The antibody Fv in this case covered a patch of helices and loops on a peptidoglycan binding-like domain-containing protein from Streptomyces. That surface mixed leucines and aromatic rings with polar side chains and lysines. Every structure and outcome described here came from prediction, and none from measurement.

Target sequence: MLRLGDDDPEVLELQLRLNQLGFYYGDFDQNFDDQVEEAVIAFQKKRDIPEEKEKRGVYGFVTRTQLESETKEP

Starting antibody: VH: DVKLQESGGGLVQPGGSLKLSCAASGFTFSDYAMSWVRQTPEKRLEWVAYIDDDGSIIYYPDTVKGRFTISRDNAKNTLYLQMNSLKEDTAMYYCARHDTEDYDNLGLDVWGAGTTVTVSS VL: DIQMTQSPSSLSASLGGKVTITCKASQDIFGFLAWYQHKPGKGPRLLIHYASTLQPGIPSRFSGSGSGRDYSFSISNLEPEDIATYYCLQLLLPLTFGGGTKLEIK

Co-folded model of the target and the binder:
Amino acid sequence: MLRLGDDDPEVLELQLRLNQLGFYYGDFDQNFDDQVEEAVIAFQKKRDIPEEKEKRGVYGFVTRTQLESETKEP
Amino acid sequence: DVKLQESGGGLVQPGGSLKLSCAASGFTFSDYAMSWVRQTPEKRLEWVAYIDDDGSIIYYPDTVKGRFTISRDNAKNTLYLQMNSLKEDTAMYYCARHDTEDYDNLGLDVWGAGTTVTVSS
Amino acid sequence: DIQMTQSPSSLSASLGGKVTITCKASQDIFGFLAWYQHKPGKGPRLLIHYASTLQPGIPSRFSGSGSGRDYSFSISNLEPEDIATYYCLQLLLPLTFGGGTKLEIK
Repeated sequence: MLRLGDDDPEVLELQLRLNQLGFYYGDFDQNFDDQVEEAVIAFQKKRDIPEEKEKRGVYGFVTRTQLESETKEP
Repeated sequence: DVKLQESGGGLVQPGGSLKLSCAASGFTFSDYAMSWVRQTPEKRLEWVAYIDDDGSIIYYPDTVKGRFTISRDNAKNTLYLQMNSLKEDTAMYYCARHDTEDYDNLGLDVWGAGTTVTVSS
Repeated sequence: DIQMTQSPSSLSASLGGKVTITCKASQDIFGFLAWYQHKPGKGPRLLIHYASTLQPGIPSRFSGSGSGRDYSFSISNLEPEDIATYYCLQLLLPLTFGGGTKLEIK
């Protein structure tokens, strides 16, 4: 589970996957910053991921499963 | 047969406007993100606009932002590029399809033959 | 934005020979690179995606390799139809192309 403030290799993968779908255009720096959070929120909203299943701006199992099904593993 | 066909190019004065069209056939157009790419007289290729499959995500480089508008009509299988305030925009304009079917992805895998835009004073 | 430096800008080679073209990215692009062939009067043709994967229908004499910032494209057993300009494209948005390599057969 990744969220604002995290610095993790999995954030790099998240940044690259969000970029593939046009949600993220920031640096590929492994930092879960405000731009990454906004991109995760936008993706969750566009895919109708219910807030009761996963909090907006948090990259957990539900959001990860959806994003990985649509993107190439870097 | 998968095909893209651009149209609407021509000669235009600086500050003028032009709208390009791209007709898609042979595939489910609404499943694919699309881009416009141009080749300058110096033979450089430049990406100029991106639109996702339903039109909700759109992106431009700074060179055309505010002047160009990409749009799509999925019912008509047509991609558009509205170009305003034309200046150093002389180029061959191509529409291109993003390959998203295989998730092995993301080349621009189908291109049209292009339409020429000439901005002359 | 990620800059792509493609080398050489032009190239002359003999039929049956081998040529190699390189692209260097200003930062890691994680294999998100494609190679294109462009002939006058036609749209560019995708040859290779994800650095090394041939598109269906592309002859195996075309190949690509590389990782990180450094990528190479080769054509072996050159044929007359290979006369074209070749471009790399890095596929992280915003998209950027290499400057192109004009290939001639001598």

The prefixes H: and L: mark the antibody's heavy and light chains, and unprefixed residues belong to the target. Numbering is sequential along each chain. Each design was made from, and compared with, the current lead, which at first was the starting antibody.

## Design 1: H:105 and L:32

The mutations were N to W at position H:105, in CDR-H3, and F to L at position L:32, in CDR-L1. The asparagine had grazed Q20, while the phenylalanine had packed against Q20 and P74. The modelled interface deteriorated sharply. Although the tryptophan reached L16 and Q20, the leucine found no steady partner and L:L92 lost L16. The added bulk, the missing ring or both could have been responsible.

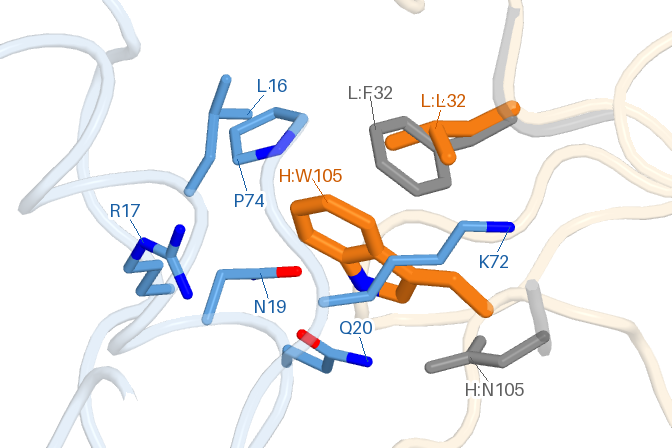
N to W at H:105 and F to L at L:32 near L16, Q20 and P74, with the old binder overlaid on the new pose (old side chains gray, new orange, target residues blue). In every panel, a dashed line is a polar contact in that particular model; some don't hold up in repeat predictions, and the text doesn't count them.

## Design 2: H:50

Y to I at position H:50 replaced a CDR-H2 ring that had brushed Q20, L21, G22 and Y25. The modelled interface was essentially unchanged, and the current lead stayed. Isoleucine kept only a faint contact with Y25, while L:F32 gained K72. The tyrosine's glancing contacts had apparently contributed little.

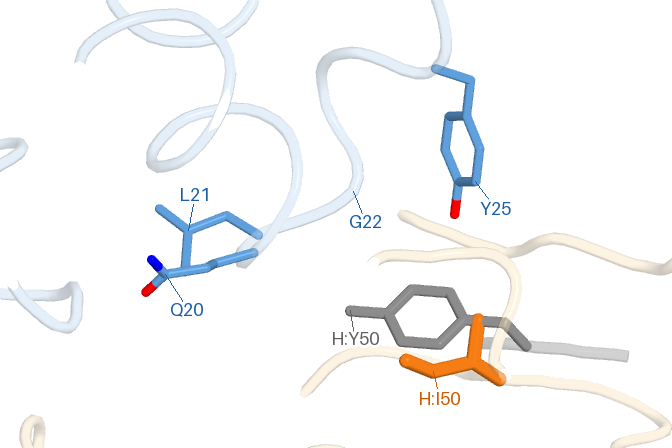
Y to I at H:50, with Q20, L21, G22 and Y25.

## Design 3: H:103 and L:51

Y to T at position H:103 came with A to T at position L:51. The CDR-H3 tyrosine had lain against S69, E70 and T71; the CDR-L2 alanine had no steady target contact. The pair was computed to be favorable and became the current lead. H:T103 only skimmed S69, T71 and K72, L:T51 stayed clear of the target, and L:L93 gained packing on N19. A large ring may have suited this polar stretch poorly, but the contacts did not clearly explain the gain or assign it to either mutation.

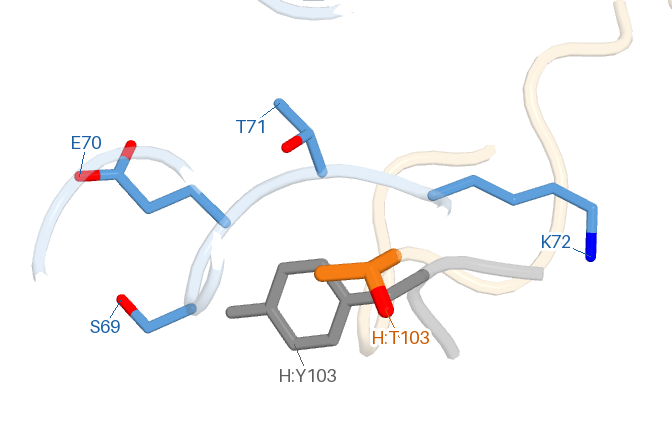
Y to T at H:103, with S69, E70, T71 and K72.

## Design 4: H:50 and H:59

Two CDR-H2 tyrosines changed: Y to Q at position H:50, which had lightly touched L21, G22 and Y25, and Y to F at position H:59, which had rested on Y25. The result was computed to be unfavorable. Glutamine made no lasting contact, while phenylalanine kept Y25. A polar group at H:50 or the missing hydroxyl at H:59 might have carried the cost.

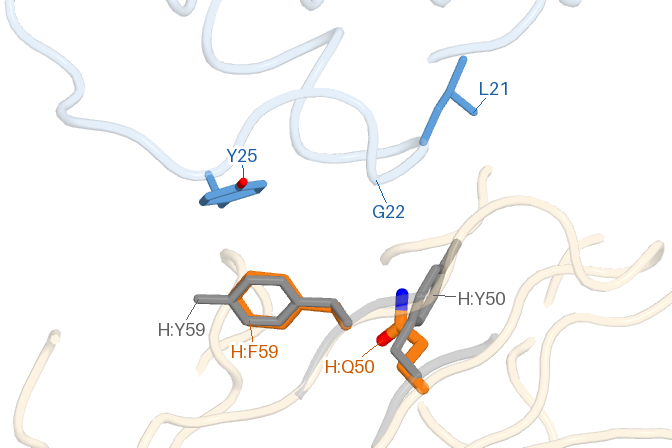
Y to F at H:59 and Y to Q at H:50, with L21, G22 and Y25.

## Design 5: H:50 and L:93

Y to L at position H:50 was paired with L to V at position L:93, in CDR-L3. Beside the tyrosine's light contacts, L:L93 had packed on N19 and Y25 and hydrogen-bonded to N19 through its backbone. A large deterioration of the modelled interface followed. H:L50 had no steady contact; valine kept the hydrogen bond and Y25 but lost the packing on N19. Since isoleucine had been tolerated at H:50, the shorter valine was the likelier, though unproven, cause.

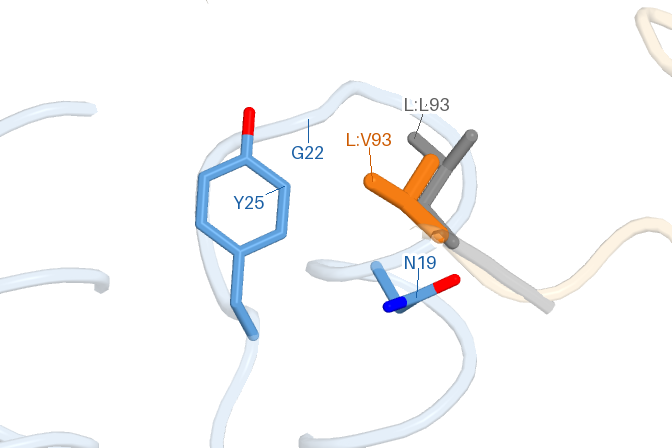
L to V at L:93, with N19, G22 and Y25.

## Design 6: H:53 and H:56

D to N at position H:53 and S to T at position H:56 altered CDR-H2 beside K46, which the aspartate had grazed and the serine had hydrogen-bonded. The modelled interface held about level, and neither mutation was kept. Both contacts persisted, probably because asparagine preserved the shape and threonine the hydroxyl.

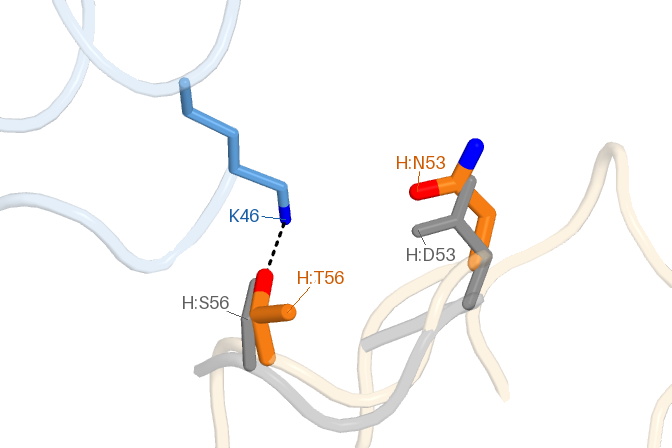
S to T at H:56 and D to N at H:53, with K46.

## Design 7: H:32's light-chain counterpart, L:32

F to L at position L:32 was made alone. In the current lead, the ring had packed against Q20, K72 and P74. This mutation was computed to be strongly unfavorable. Leucine lost those partners and merely brushed L16, suggesting that a broad, flat ring was needed to span them. That loss could also have accounted for much of the decline in design 1.

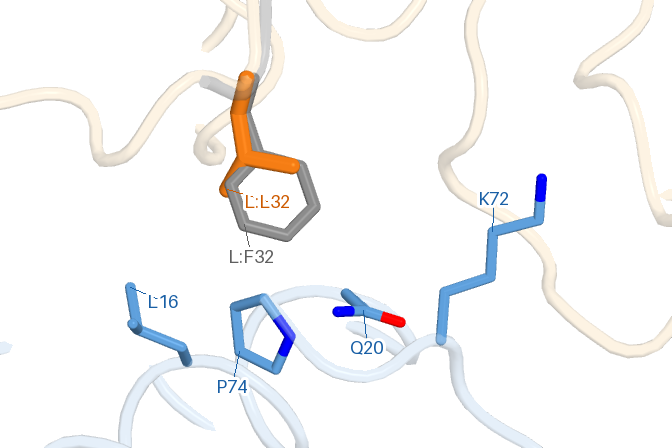
F to L at L:32, with L16, Q20, K72 and P74.

## Design 8: H:103 and L:30

T to S at position H:103 accompanied F to Q at position L:30, in CDR-L1. Threonine had skimmed S69, T71 and K72, and phenylalanine had covered L12 and L16. The modelled interface deteriorated. Serine packed on T71 and formed a backbone-to-backbone hydrogen bond with K72, but glutamine retained only L16. Poorer cover of the target's leucines plausibly outweighed the new bond.

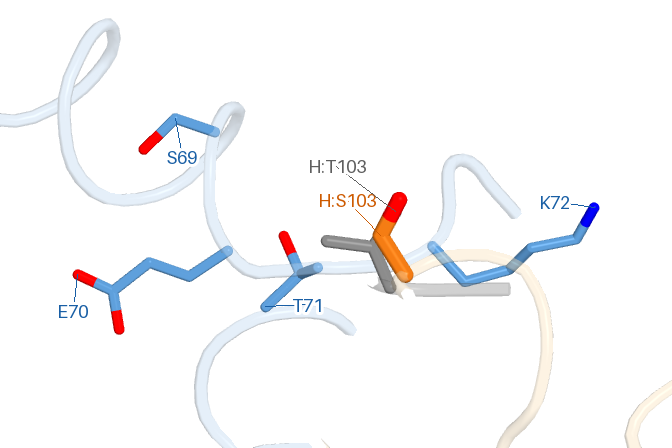
T to S at H:103, with S69, E70, T71 and K72.

## Design 9: L:50 and L:93

The mutations were Y to S at position L:50, whose CDR-L2 ring had lain along K72, and L to I at position L:93, which had packed on N19 and Y25. Together they were computed to be highly unfavorable. Serine hydrogen-bonded to K72, but the salt bridge from H:D104 to that lysine disappeared. Isoleucine, like valine, kept Y25 and the backbone bond while losing the packing on N19, so branching close to the backbone may have fitted badly.

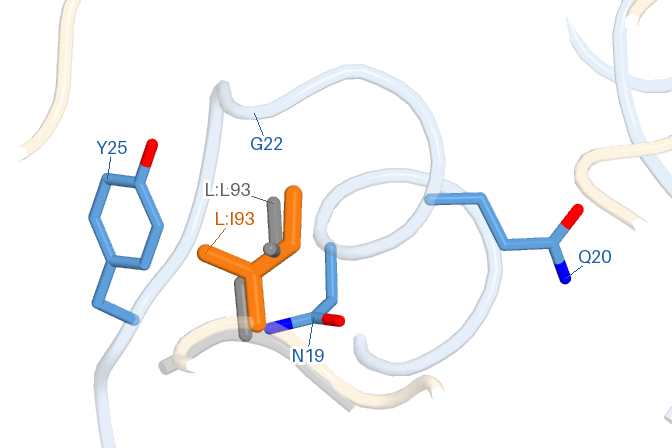
L to I at L:93, with N19, Q20, G22 and Y25.

## Design 10: L:30

F to R at position L:30 exchanged the ring on L12 and L16 for a charged chain. On its own, it made the modelled interface deteriorate. Arginine held L16 but not L12, as glutamine had. Exposed leucines offer a charge no partner, which probably favored the nonpolar ring.

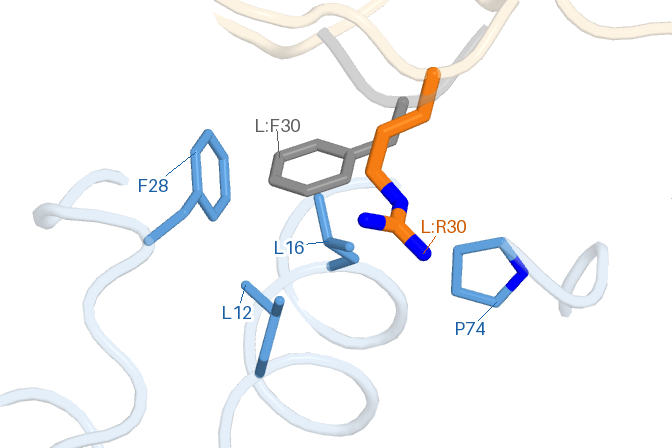
F to R at L:30, with L12, L16, F28 and P74.

## Design 11: L:50

Y to S at position L:50, the tyrosine packed against K72, was next made alone. It was computed to be unfavorable. Serine had no steady contact, H:D104 lost its salt bridge to K72, and L:L93 lost its packing on N19. The ring had probably supported the lysine's hydrocarbon stem. The decline was milder than in design 9, implying an extra cost there from isoleucine.

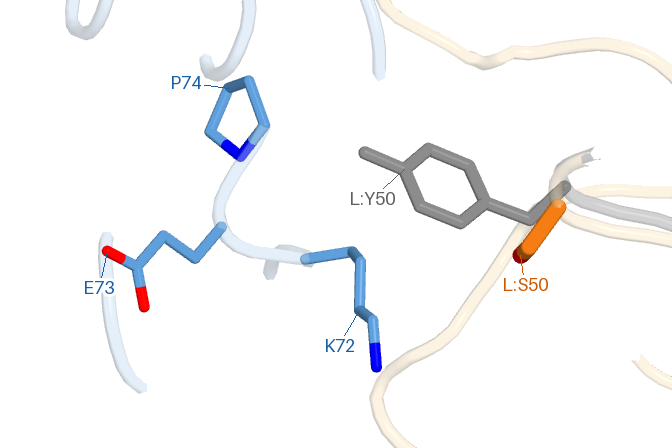
Y to S at L:50, with K72, E73 and P74.

## Design 12: H:103

T to K at position H:103 lengthened a side chain that had only grazed S69, T71 and K72. The modelled interface improved, making this the current lead. Lysine packed along S69, E70 and T71 and hydrogen-bonded to the T71 backbone. H:L106 gained K72, although H:D104 lost its salt bridge. A flexible, positive chain plausibly suited this acidic stretch at the end of a helix.

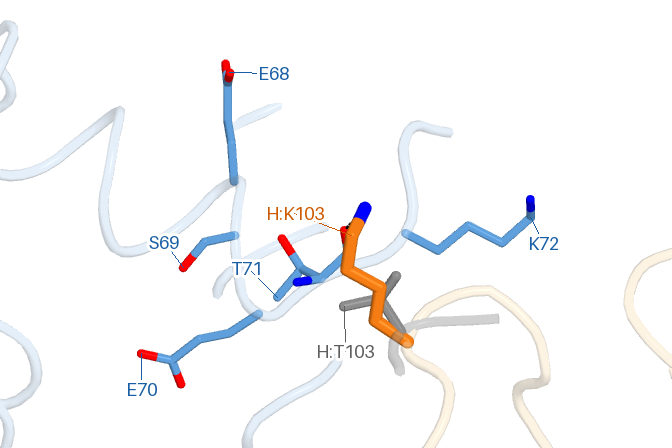
T to K at H:103, with E68 through K72.

## Design 13: H:52 and L:50

D to N at position H:52 neutralized a CDR-H2 residue salt-bridged to K46, and Y to H at position L:50 shrank the ring on K72. The combination was computed to be unfavorable. Histidine still packed on K72 and H:D104 regained its bridge, but asparagine had no steady contact. H:D53 also lost a salt bridge to K46, and H:K103 lost S69 and its hydrogen bond. These scattered losses suggested a wider shift, traceable to neither mutation alone.

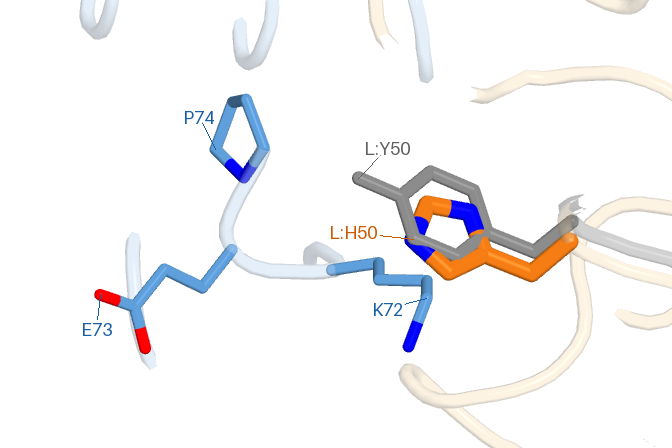
Y to H at L:50, with K72, E73 and P74.

## Design 14: H:106 and L:93

L to Q at position H:106, in CDR-H3, came with L to P at position L:93. The first leucine had packed on Q20 and K72, the second on N19 and Y25, with a backbone bond to N19. The modelled interface deteriorated severely. No reliable placement of the antibody emerged, so new contacts could not be read. Proline's constrained backbone, which lacks an amide hydrogen, and glutamine's polarity were both possible causes.

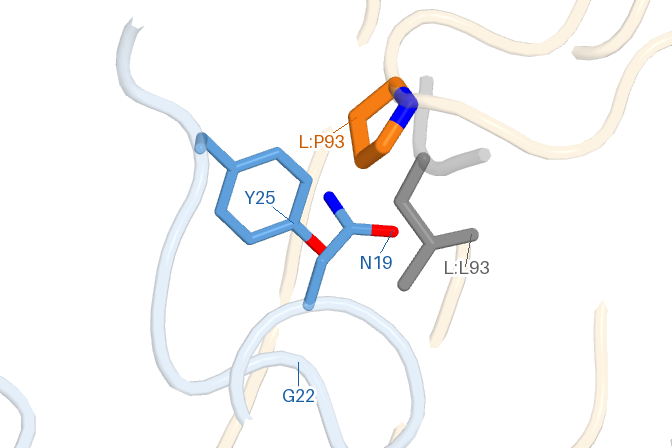
L to P at L:93 near N19, G22 and Y25, with the variant overlaid on the earlier design's pose.

## Design 15: H:54 and L:92

D to S at position H:54 was combined with L to M at position L:92. The CDR-H2 aspartate had formed a salt bridge with K46, and the CDR-L3 leucine had sat against L16 and F28. The modelled interface deteriorated. Serine offered K46 only a hydrogen bond; methionine kept both partners, but L:F32 lost Q20. Either the lost charge or the altered packing could have mattered.

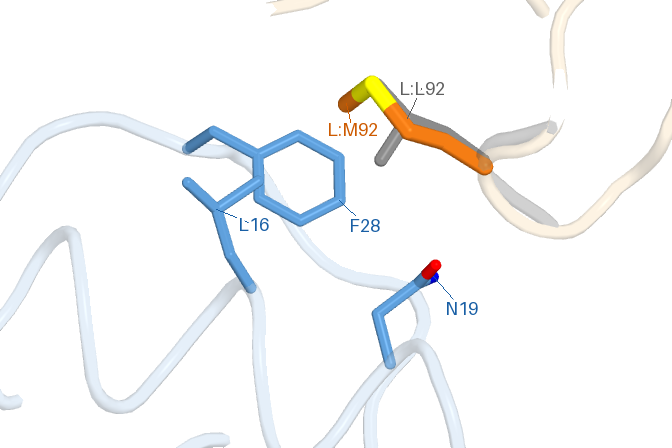
L to M at L:92, with L16, N19 and F28.

## Design 16: H:103 and L:30

Tyrosine entered twice, through K to Y at position H:103 and F to Y at position L:30. Lysine had run along S69, E70 and T71, and phenylalanine across L12 and L16. The pair was computed to be unfavorable. L:Y30 kept both leucines. H:Y103 packed on S69 and E70 and bonded backbone to backbone with K72, but gave up T71, while H:L106 lost Q20. This fitted the earlier preference against tyrosine at H:103, though the hydroxyl at L:30 may have contributed.

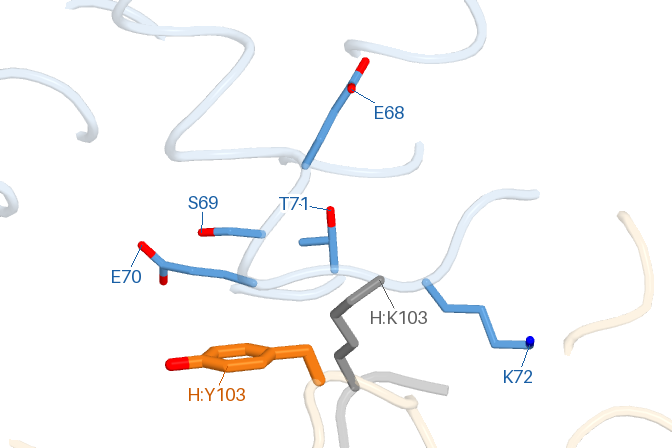
K to Y at H:103, with E68 through K72.

## Design 17: H:106 and L:30

L to Y at position H:106 and F to K at position L:30 replaced residues packed on Q20 and K72 and on L12 and L16, respectively. The modelled interface deteriorated steeply. Tyrosine kept only K72, lysine kept only L16, and H:K103 lost its hydrogen bond. A charge at L:30 had again uncovered L12, and the bulkier ring at H:106 may have compounded the loss.

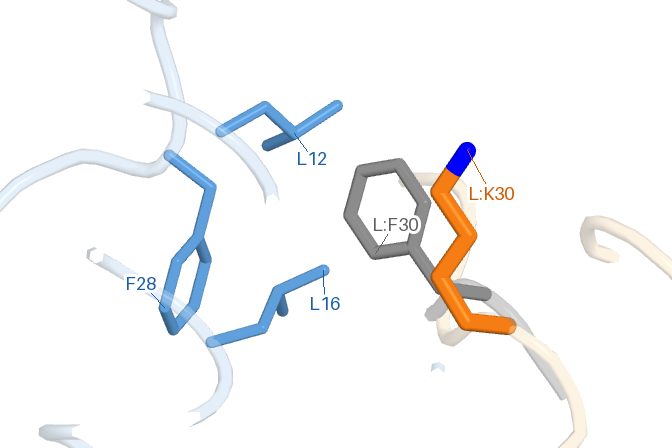
F to K at L:30, with L12, L16 and F28.

## Design 18: H:52 and H:107

D to L at position H:52 removed a salt bridge to K46, and G to I at position H:107 enlarged a CDR-H3 residue with no steady target contact. The modelled interface improved, and both mutations entered the current lead. Leucine packed on F23, while isoleucine stayed off the target. H:W47 gained Y25, H:Y50 packed on G22, and H:Y59 hydrogen-bonded to the G22 backbone. The hydrogen bonds from H:S56 and H:K103 were lost, as was the contact of H:L106 with K72. Closer nonpolar packing probably outweighed these losses, although isoleucine might also have helped by shaping its loop.

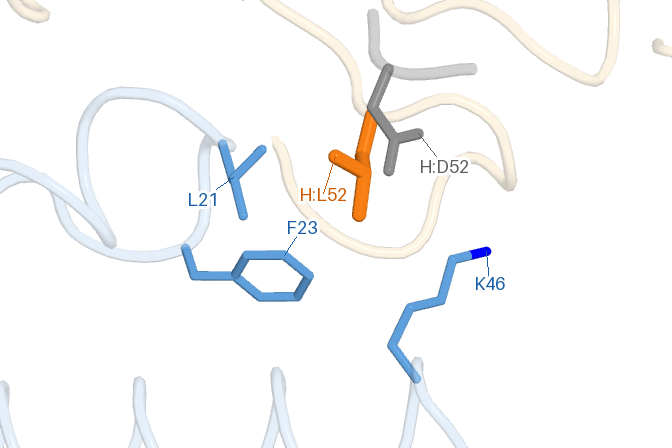
D to L at H:52, with L21, F23 and K46.

## What the target favored

The best design overall was design 18, carrying H:L52, H:K103, H:I107 and L:T51. Its modelled interface was greatly improved over the start and was predicted with confidence.

Final antibody: VH: DVKLQESGGGLVQPGGSLKLSCAASGFTFSDYAMSWVRQTPEKRLEWVAYILDDGSIIYYPDTVKGRFTISRDNAKNTLYLQMNSLKEDTAMYYCARHDTEDKDNLILDVWGAGTTVTVSS VL: DIQMTQSPSSLSASLGGKVTITCKASQDIFGFLAWYQHKPGKGPRLLIHYTSTLQPGIPSRFSGSGSGRDYSFSISNLEPEDIATYYCLQLLLPLTFGGGTKLEIK

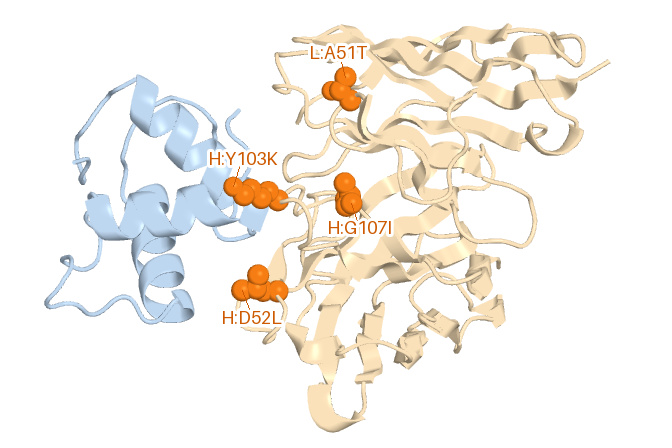
The final complex, with the target pale blue, the binder pale orange and side chains differing from the start as orange spheres.

On the light chain, the predictions favored aromatic rings: L:F32 across Q20, K72 and P74, L:Y50 along K72, and L:F30 on L16. Leucines completed this face, with L:L92 on L16 and F28, and L:L93 on Y25 with its backbone bonded to N19.

On the heavy chain, they favored lysine at H:103 along S69, E70 and T71. The preferred arrangement also had H:L106 on Q20, nonpolar H:L52 and H:I57 on F23, H:Y59 on G22 and Y25, and acidic H:D53 and H:D54 at K46, although these residues were never varied singly.

The clearest things to avoid, by these predictions, were removing the ring at L:32 or L:50 and placing a charge at L:30. Paired mutations also argued against valine, isoleucine or proline at L:93 and against replacing H:L106. Overall, the models favored well-fitted nonpolar packing over keeping every salt bridge.